Engineer: Which surface of the target does the binder cover?

Analyst: A largely helical patch on a CHC2-type zinc finger protein from Flavobacterium, mixing hydrophobic and charged side chains. Every structure and outcome here is a computer prediction, not a measurement.

Engineer: The binder is an antibody Fv with a heavy chain, HC, and a light chain, LC, each numbered sequentially.

The target sequence is: MEISVIKQNLPLVNVLQHYNLKEDKNNMLRCPFHDDSTASLQVSFSQNKYKCHACDKKGDVIQFVQDYEKYKRFSWFV

The starting design is: VH: QVQLQESGAEVMKPGASVKISCKATGYTFSSFLMEWVKQRPGHGLEWIGEIHMVFGIAYYNEKFKGKATFTADTSSNTAYMQLSSLTSEDSAVYYCARYEKGNVYWGQGTTLTVSS VL: DIELTQSPATLSVTPGDSVSLSCRASQSVGNGLHWYQQKSHESPRLLIKYASKLVSGIPSRFSGSGSGTDFTLSINSVETEDFGMYFCQQIEDKPFTFGGGTKLEIK

Predicted complex (target, then binder):
Amino acid sequence: MEISVIKQNLPLVNVLQHYNLKEDKNNMLRCPFHDDSTASLQVSFSQNKYKCHACDKKGDVIQFVQDYEKYKRFSWFV
Amino acid sequence: QVQLQESGAEVMKPGASVKISCKATGYTFSSFLMEWVKQRPGHGLEWIGEIHMVFGIAYYNEKFKGKATFTADTSSNTAYMQLSSLTSEDSAVYYCARYEKGNVYWGQGTTLTVSS
Amino acid sequence: DIELTQSPATLSVTPGDSVSLSCRASQSVGNGLHWYQQKSHESPRLLIKYASKLVSGIPSRFSGSGSGTDFTLSINSVETEDFGMYFCQQIEDKPFTFGGGTKLEIK
């Protein structure tokens, strides 16, 4: 059960690029997990973590991928 | 058209391991998740878990942790599920499935028979 | 885990009858509930997504309703090709559990 050793070393910047997301100069972006008109989602590349200050979604890069894929699934079925 | 082609039926002895493949074609995938589902007669359908085809991040149903292991090969667009330490309880049809454009596409199923 | 209870287990009808199949969740799943049809020796086919949305290509005699914990799949004027198994699945919370199924059979 070593499948996650290589995957756990996944930089959040690469995940943002994969999803065509771009942070501003303050490491903030519009949160994809709620209807966000302002940049509420903070990213920390050094900690490899994120937190939305509006909807309280937060976690490491693995949680980000899980949350984002759930968001995509919902947006296709609605 | 999205198509999911699974590997062929398997007959295995108890204690062995098996690796089932699921190749995705159609090339309009918006979601990168591949789902795995078990179906036994009389037990209905059980969600085993899912894997992100690009990042290889897997989420397992707790009932299947230690039993199932997911991998993916992005270059061939193929997902794999390995089942270890096989018992008769593992005899089932195994499906891969994928969400795409408002539908769920299913493989044809792989029948696994574990017999002593 | 969220349990889904489908009822009845078997529903025997004559073509032309209208029927309703029930799926109840052990806790709220909002609208995160799919309905599938599975015929003998076939893969499941998605009929209804998110409780009430008809999937493209599925006949309009199929409809879904409900939210939260109580969901219904309705078939208006059952046709011979509709006989088979019907499953609900919740997609709100992992693991994405399925109901035990309802068998729709000819009377």

What happens with HC His52 to Ala, in CDR-H2?

Analyst: Predicted affinity decreases sharply from the starting design, which stays the reference, meaning the best design so far. His52 hydrogen-bonds to the target's Tyr19 and Glu69 and rests against Val65 and Glu69. With alanine, no reliable binding arrangement emerges. A methyl group can neither make those bonds nor fill the ring's space, so the histidine probably anchors this loop.

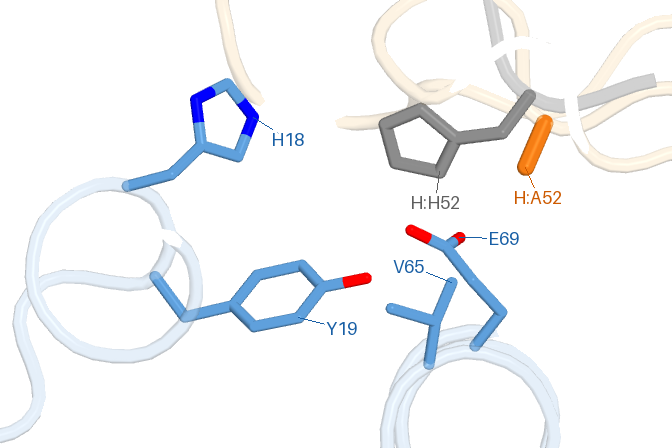
HC His52 to Ala near target His18, Tyr19, Val65 and Glu69, with the old side chain gray, the new one orange and target residues blue. In every panel, a dashed line is a polar contact in that particular model; the discussion ignores those that don't recur across predictions.

Engineer: How about LC Asn31 to Tyr in CDR-L1, with LC Phe96 to Leu in CDR-L3?

Analyst: This candidate ranks better, and both edits enter the reference. Asn31 has no consistent partner, whereas tyrosine lies against the target's Phe77. Position 96 only grazes target Arg73 either way. The binder also shifts: HC Lys101 and LC Tyr50 reach target Trp76 as HC Ser30 leaves it, and LC Ile91 gains a backbone hydrogen bond to Arg73. The aromatic pairing is a plausible cause, but neither edit can take the credit alone.

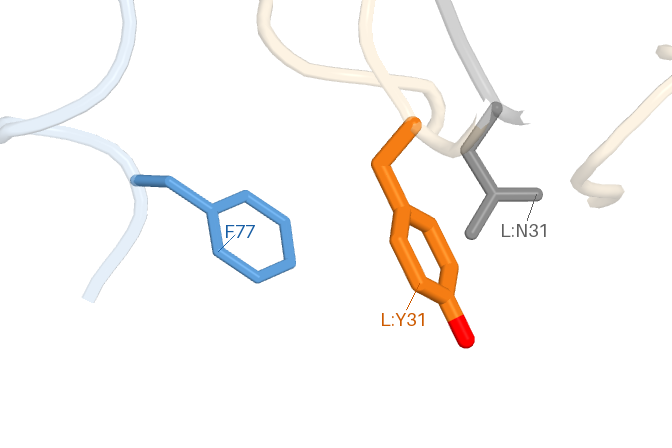
LC Asn31 to Tyr, with target Phe77.

Engineer: And HC Leu33 to Tyr in CDR-H1, together with LC Lys53 to Arg in CDR-L2?

Analyst: The modelled interface deteriorates badly, so neither is kept. Position 33 sits against target Glu69 before and after. Lys53 leans on target Phe77 and hydrogen-bonds to its backbone, while arginine bonds to the Trp76 backbone instead. HC Phe32 gains contacts with target Tyr19 and Glu69, but LC Ile91 loses its bond to Arg73. The bulkier side chains may disturb the fit, though their effects can't be separated.

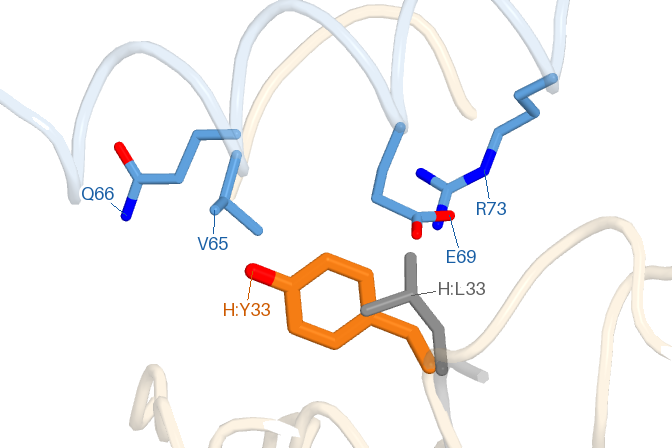
HC Leu33 to Tyr, with target Val65, Gln66, Glu69 and Arg73.

Engineer: What about HC Phe32 to Lys in CDR-H1, plus LC Lys53 to Gln?

Analyst: The pair scores far below the reference and is dropped. Position 32 trades its packing on target His18 for a backbone hydrogen bond to Glu69. Gln53 still touches target Phe77 but no longer bonds to its backbone. LC Ile91 lets go of target Arg73, and salt bridges to that arginine from HC Glu35 and Glu50 evidently don't make up for the losses. Either edit could be responsible.

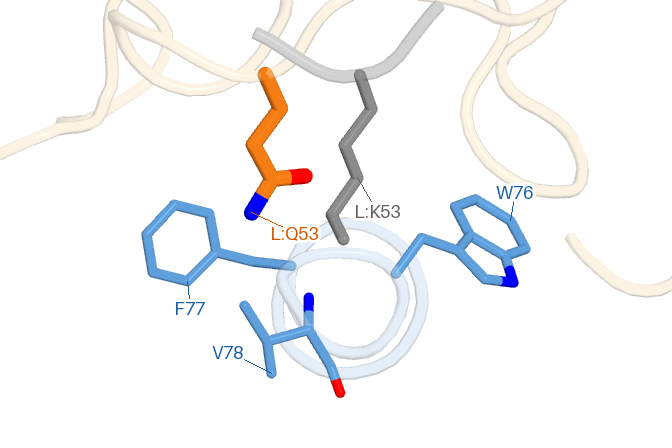
LC Lys53 to Gln, with target Trp76, Phe77 and Val78.

Engineer: What does HC Gly56 to Leu do, in CDR-H2?

Analyst: Predicted binding is stronger, and this becomes the reference. Glycine hardly reaches the target's Ile6, while leucine packs against it and the two backbones form a hydrogen bond. Nearby, HC Ile57 meets target Leu10, HC Tyr59 meets Ile3, and HC Tyr60 makes a backbone bond with Glu2. The added hydrophobic surface seems to draw the target's N-terminal segment into the interface.

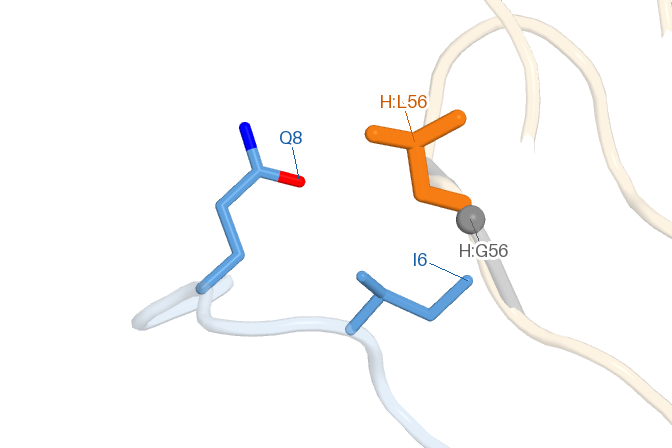
HC Gly56 to Leu, with target Ile6 and Gln8.

Engineer: And LC Tyr31 to Asp?

Analyst: It ranks far worse, so tyrosine stays. The ring's contact with target Phe77 disappears, and aspartate merely brushes Phe74. LC Lys53 also comes off Phe77 and LC Ile91 loses its bond to Arg73, although HC Glu35 forms a salt bridge there. A short, charged side chain is probably a poor partner for these aromatic rings. That supports tyrosine here, without showing how much of the earlier gain it supplied.

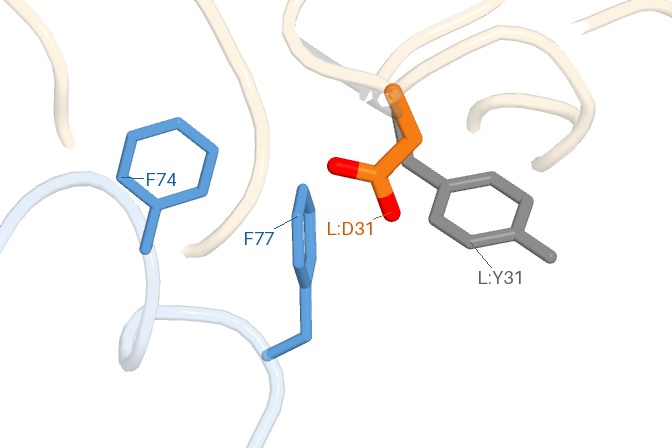
LC Tyr31 to Asp, with target Phe74 and Phe77.

Engineer: How does HC Phe32 to Asn fare?

Analyst: Predicted affinity increases, and the reference now carries Asn32. Phenylalanine only packs against target His18, whereas asparagine hydrogen-bonds to both His18 and Glu69 and sits against the latter. A small amide that can donate and accept hydrogen bonds appears to suit this polar spot. The gain comes even though HC Leu56 loses its backbone bond to target Ile6 and HC Tyr60 leaves Glu2.

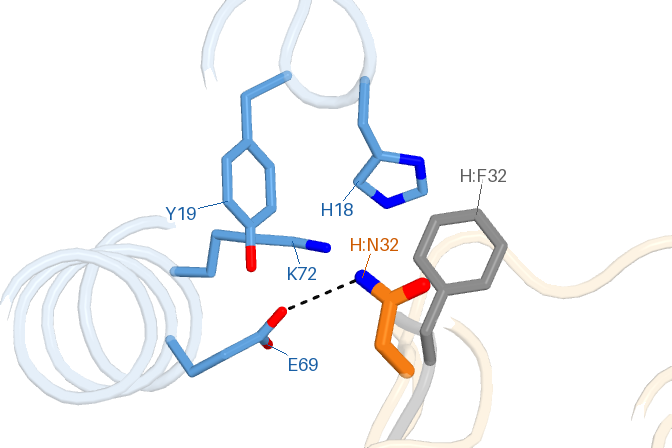
HC Phe32 to Asn, with target His18, Tyr19, Glu69 and Lys72.

Engineer: What about LC Val55 to Ala, in CDR-L2?

Analyst: The ranking is about the same, and valine stays. Neither side chain makes lasting contact with the target, which probably explains the indifference. HC Tyr59 picks up target Gln66, with no evident benefit.

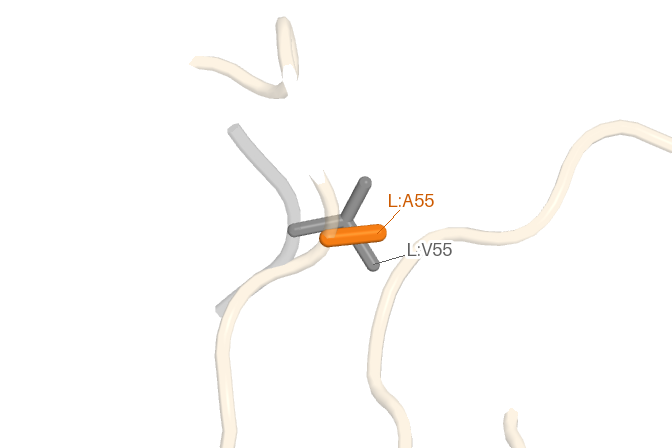
LC Val55 to Ala, with no target residue close enough to be drawn.

Engineer: And LC Glu92 to Asp, in CDR-L3?

Analyst: Predicted binding is essentially unchanged, so the reference stands. Both acids form a salt bridge with target Lys70 and hold a backbone hydrogen bond to it. Neighbouring LC Asp93 loses its own bridge to Lys70 at no clear cost.

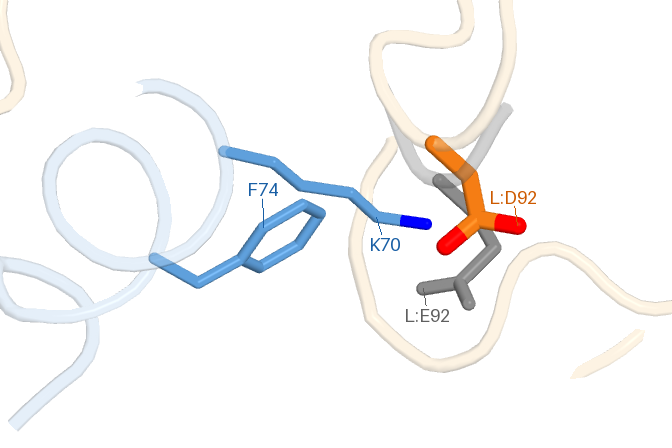
LC Glu92 to Asp, with target Lys70 and Phe74.

Engineer: What if the edit is LC Glu92 to Gln?

Analyst: That scores level with the reference and isn't adopted. The neutral amide gives up the salt bridge to target Lys70 while the backbone bond survives. The charge at this position therefore seems to contribute little.

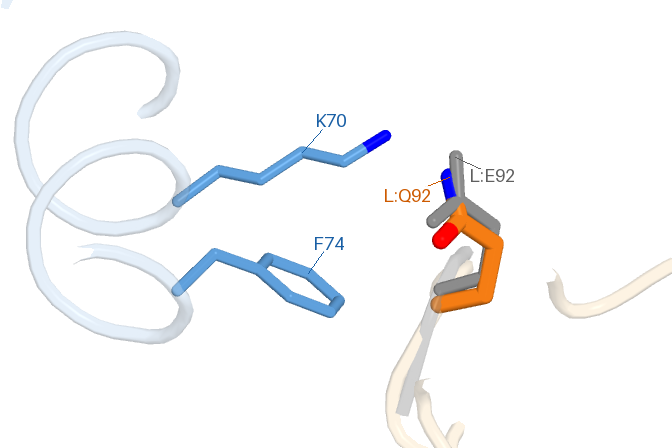
LC Glu92 to Gln, with target Lys70 and Phe74.

Engineer: How about HC Phe55 to Ile, in CDR-H2?

Analyst: Predicted binding is weaker, and phenylalanine is retained. Both side chains touch the target's Leu10, Val15, His18, Tyr19 and Val65, so the partners alone don't explain it. A broad, flat ring may fill this mostly hydrophobic pocket better than a smaller branched chain. HC Asn32 also stops packing against target Glu69, and gains elsewhere, including the restored backbone bond from HC Leu56 to Ile6, don't compensate.

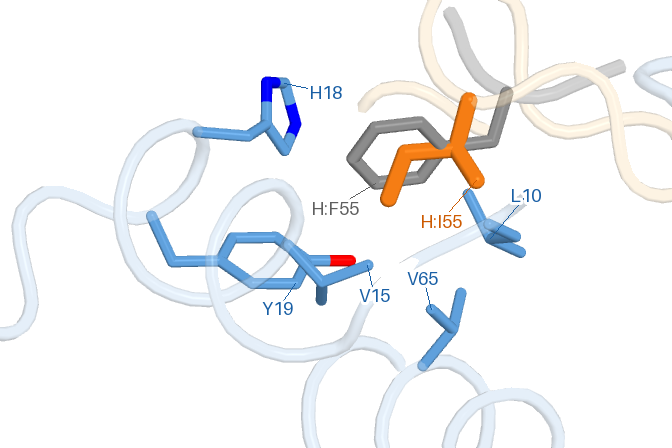
HC Phe55 to Ile, with target Leu10, Val15, His18, Tyr19 and Val65.

Engineer: And HC Ser30 to Thr, in CDR-H1?

Analyst: The modelled interface holds about steady, and serine remains. Either residue just skims target Lys72, so the extra methyl group apparently has little to engage.

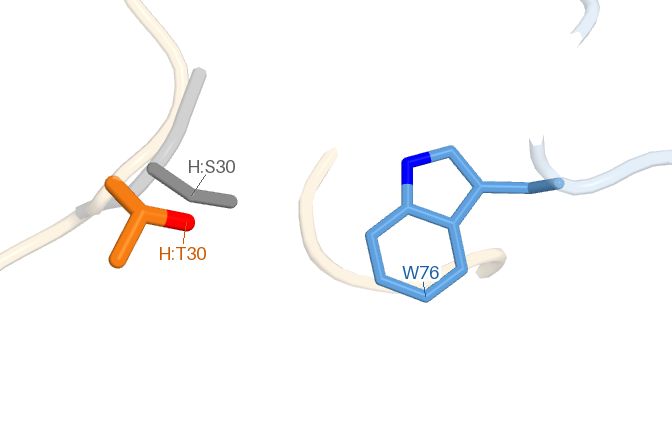
HC Ser30 to Thr, with target Trp76.

Engineer: What about HC Ser30 to Thr combined with HC Ser31 to Asn?

Analyst: This candidate scores below the reference and is set aside. Thr30 now makes a backbone hydrogen bond to target Lys72. Ser31 is only in glancing contact with Lys72, and asparagine is similarly loose against Lys72 and Glu69. Meanwhile HC Asn32 loses its packing on Glu69. Since Thr30 alone is neutral, the cost probably comes from Asn31 or the combination, perhaps by unsettling position 32.

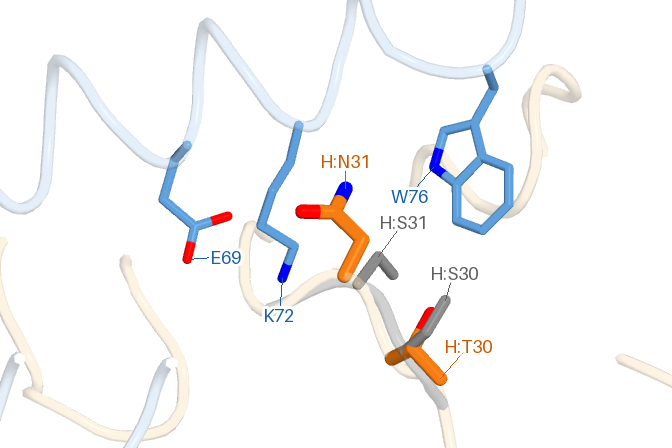
HC Ser30 to Thr and HC Ser31 to Asn, with target Glu69, Lys72 and Trp76.

Engineer: What comes of LC Tyr50 to Phe in CDR-L2, with LC Glu92 to Leu?

Analyst: Predicted affinity barely moves, and neither edit is carried forward. Without the hydroxyl, position 50 loses its hydrogen bond to the target's Arg73 backbone, but keeps Phe74 and Phe77 and adds Trp76, which HC Lys101 leaves. Leu92 gives up the salt bridge to target Lys70, keeps the backbone bond, adds another to Arg73 and packs against Phe74. The gains and losses may simply cancel.

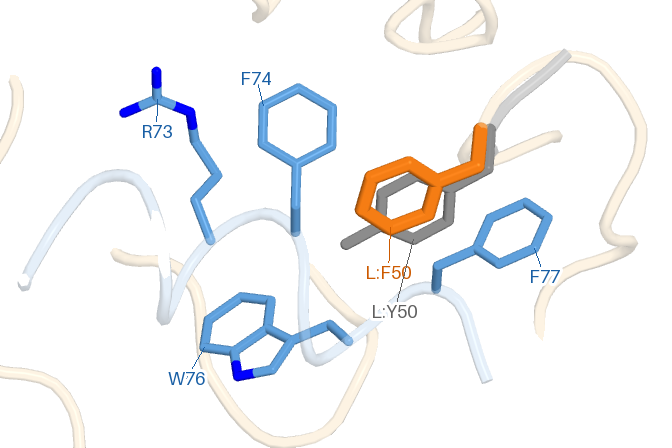
LC Tyr50 to Phe, with target Arg73, Phe74, Trp76 and Phe77.

Engineer: And HC Asn32 to Asp, alongside LC Tyr50 to Phe?

Analyst: It ranks on a par with the reference, which is kept. Asp32 retains the hydrogen bond to target His18 and gains a salt bridge with Lys72, but its negative charge now sits close to Glu69. HC Ser31 forms a hydrogen bond to Glu69 in its place. Phe50 again swaps the Arg73 bond for contact with Trp76. Attraction and repulsion at position 32 plausibly offset each other, though the paired edit leaves that uncertain.

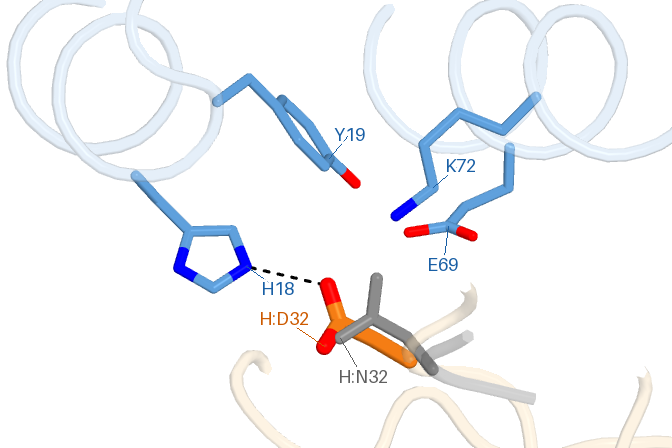
HC Asn32 to Asp, with target His18, Tyr19, Glu69 and Lys72.

Engineer: Which design is best overall?

Analyst: The one carrying HC Phe32 to Asn, HC Gly56 to Leu, LC Asn31 to Tyr and LC Phe96 to Leu. It ranks far better than the start, although its predicted interface is only moderately certain and real binding is unknown.

Its sequence is: VH: QVQLQESGAEVMKPGASVKISCKATGYTFSSNLMEWVKQRPGHGLEWIGEIHMVFLIAYYNEKFKGKATFTADTSSNTAYMQLSSLTSEDSAVYYCARYEKGNVYWGQGTTLTVSS VL: DIELTQSPATLSVTPGDSVSLSCRASQSVGYGLHWYQQKSHESPRLLIKYASKLVSGIPSRFSGSGSGTDFTLSINSVETEDFGMYFCQQIEDKPLTFGGGTKLEIK

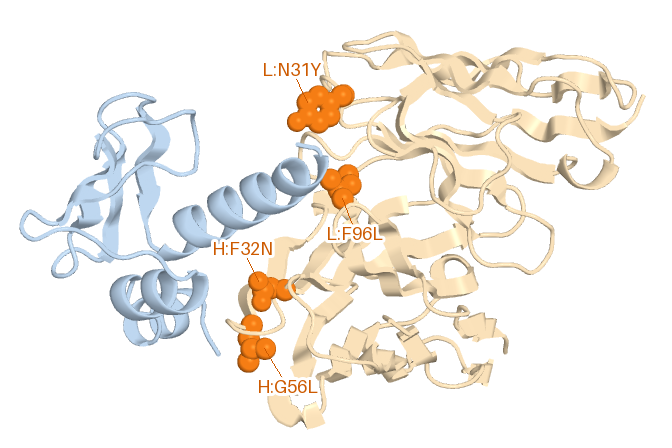
The whole final complex, with the target pale blue, the binder pale orange and the side chains that differ from the start as orange spheres.

Engineer: So what does this target want from a binder?

Analyst: The predictions favor two hydrophobic contacts with a polar network between them. On one side, the aromatic HC Phe55 fills the pocket around target Leu10, Val15 and Tyr19, with HC Ile57 against Ile62 and Val65. Leucine is preferred to glycine at HC position 56, though its contact with Ile6 isn't a firm feature of the final model. On the other side, target Phe74 and Phe77 take aromatic partners at LC positions 31 and 50, helped by LC Lys53.

Between them, target His18, Tyr19 and Glu69 suit compact hydrogen-bonding side chains, namely HC His52 and Asn32. The backbone bond from LC Ile91 to target Arg73 also looks worth protecting, since several of the poorest candidates lose it. HC position 30 and LC positions 55 and 92 tolerate the edits tried.

The predictions argue against alanine at HC position 52, isoleucine at HC position 55 and aspartate at LC position 31. With less certainty, they also disfavor HC Asn31 and the paired edits that replace LC Lys53. Extra salt bridges to target Arg73 don't rescue candidates that lose packing and hydrogen bonds elsewhere.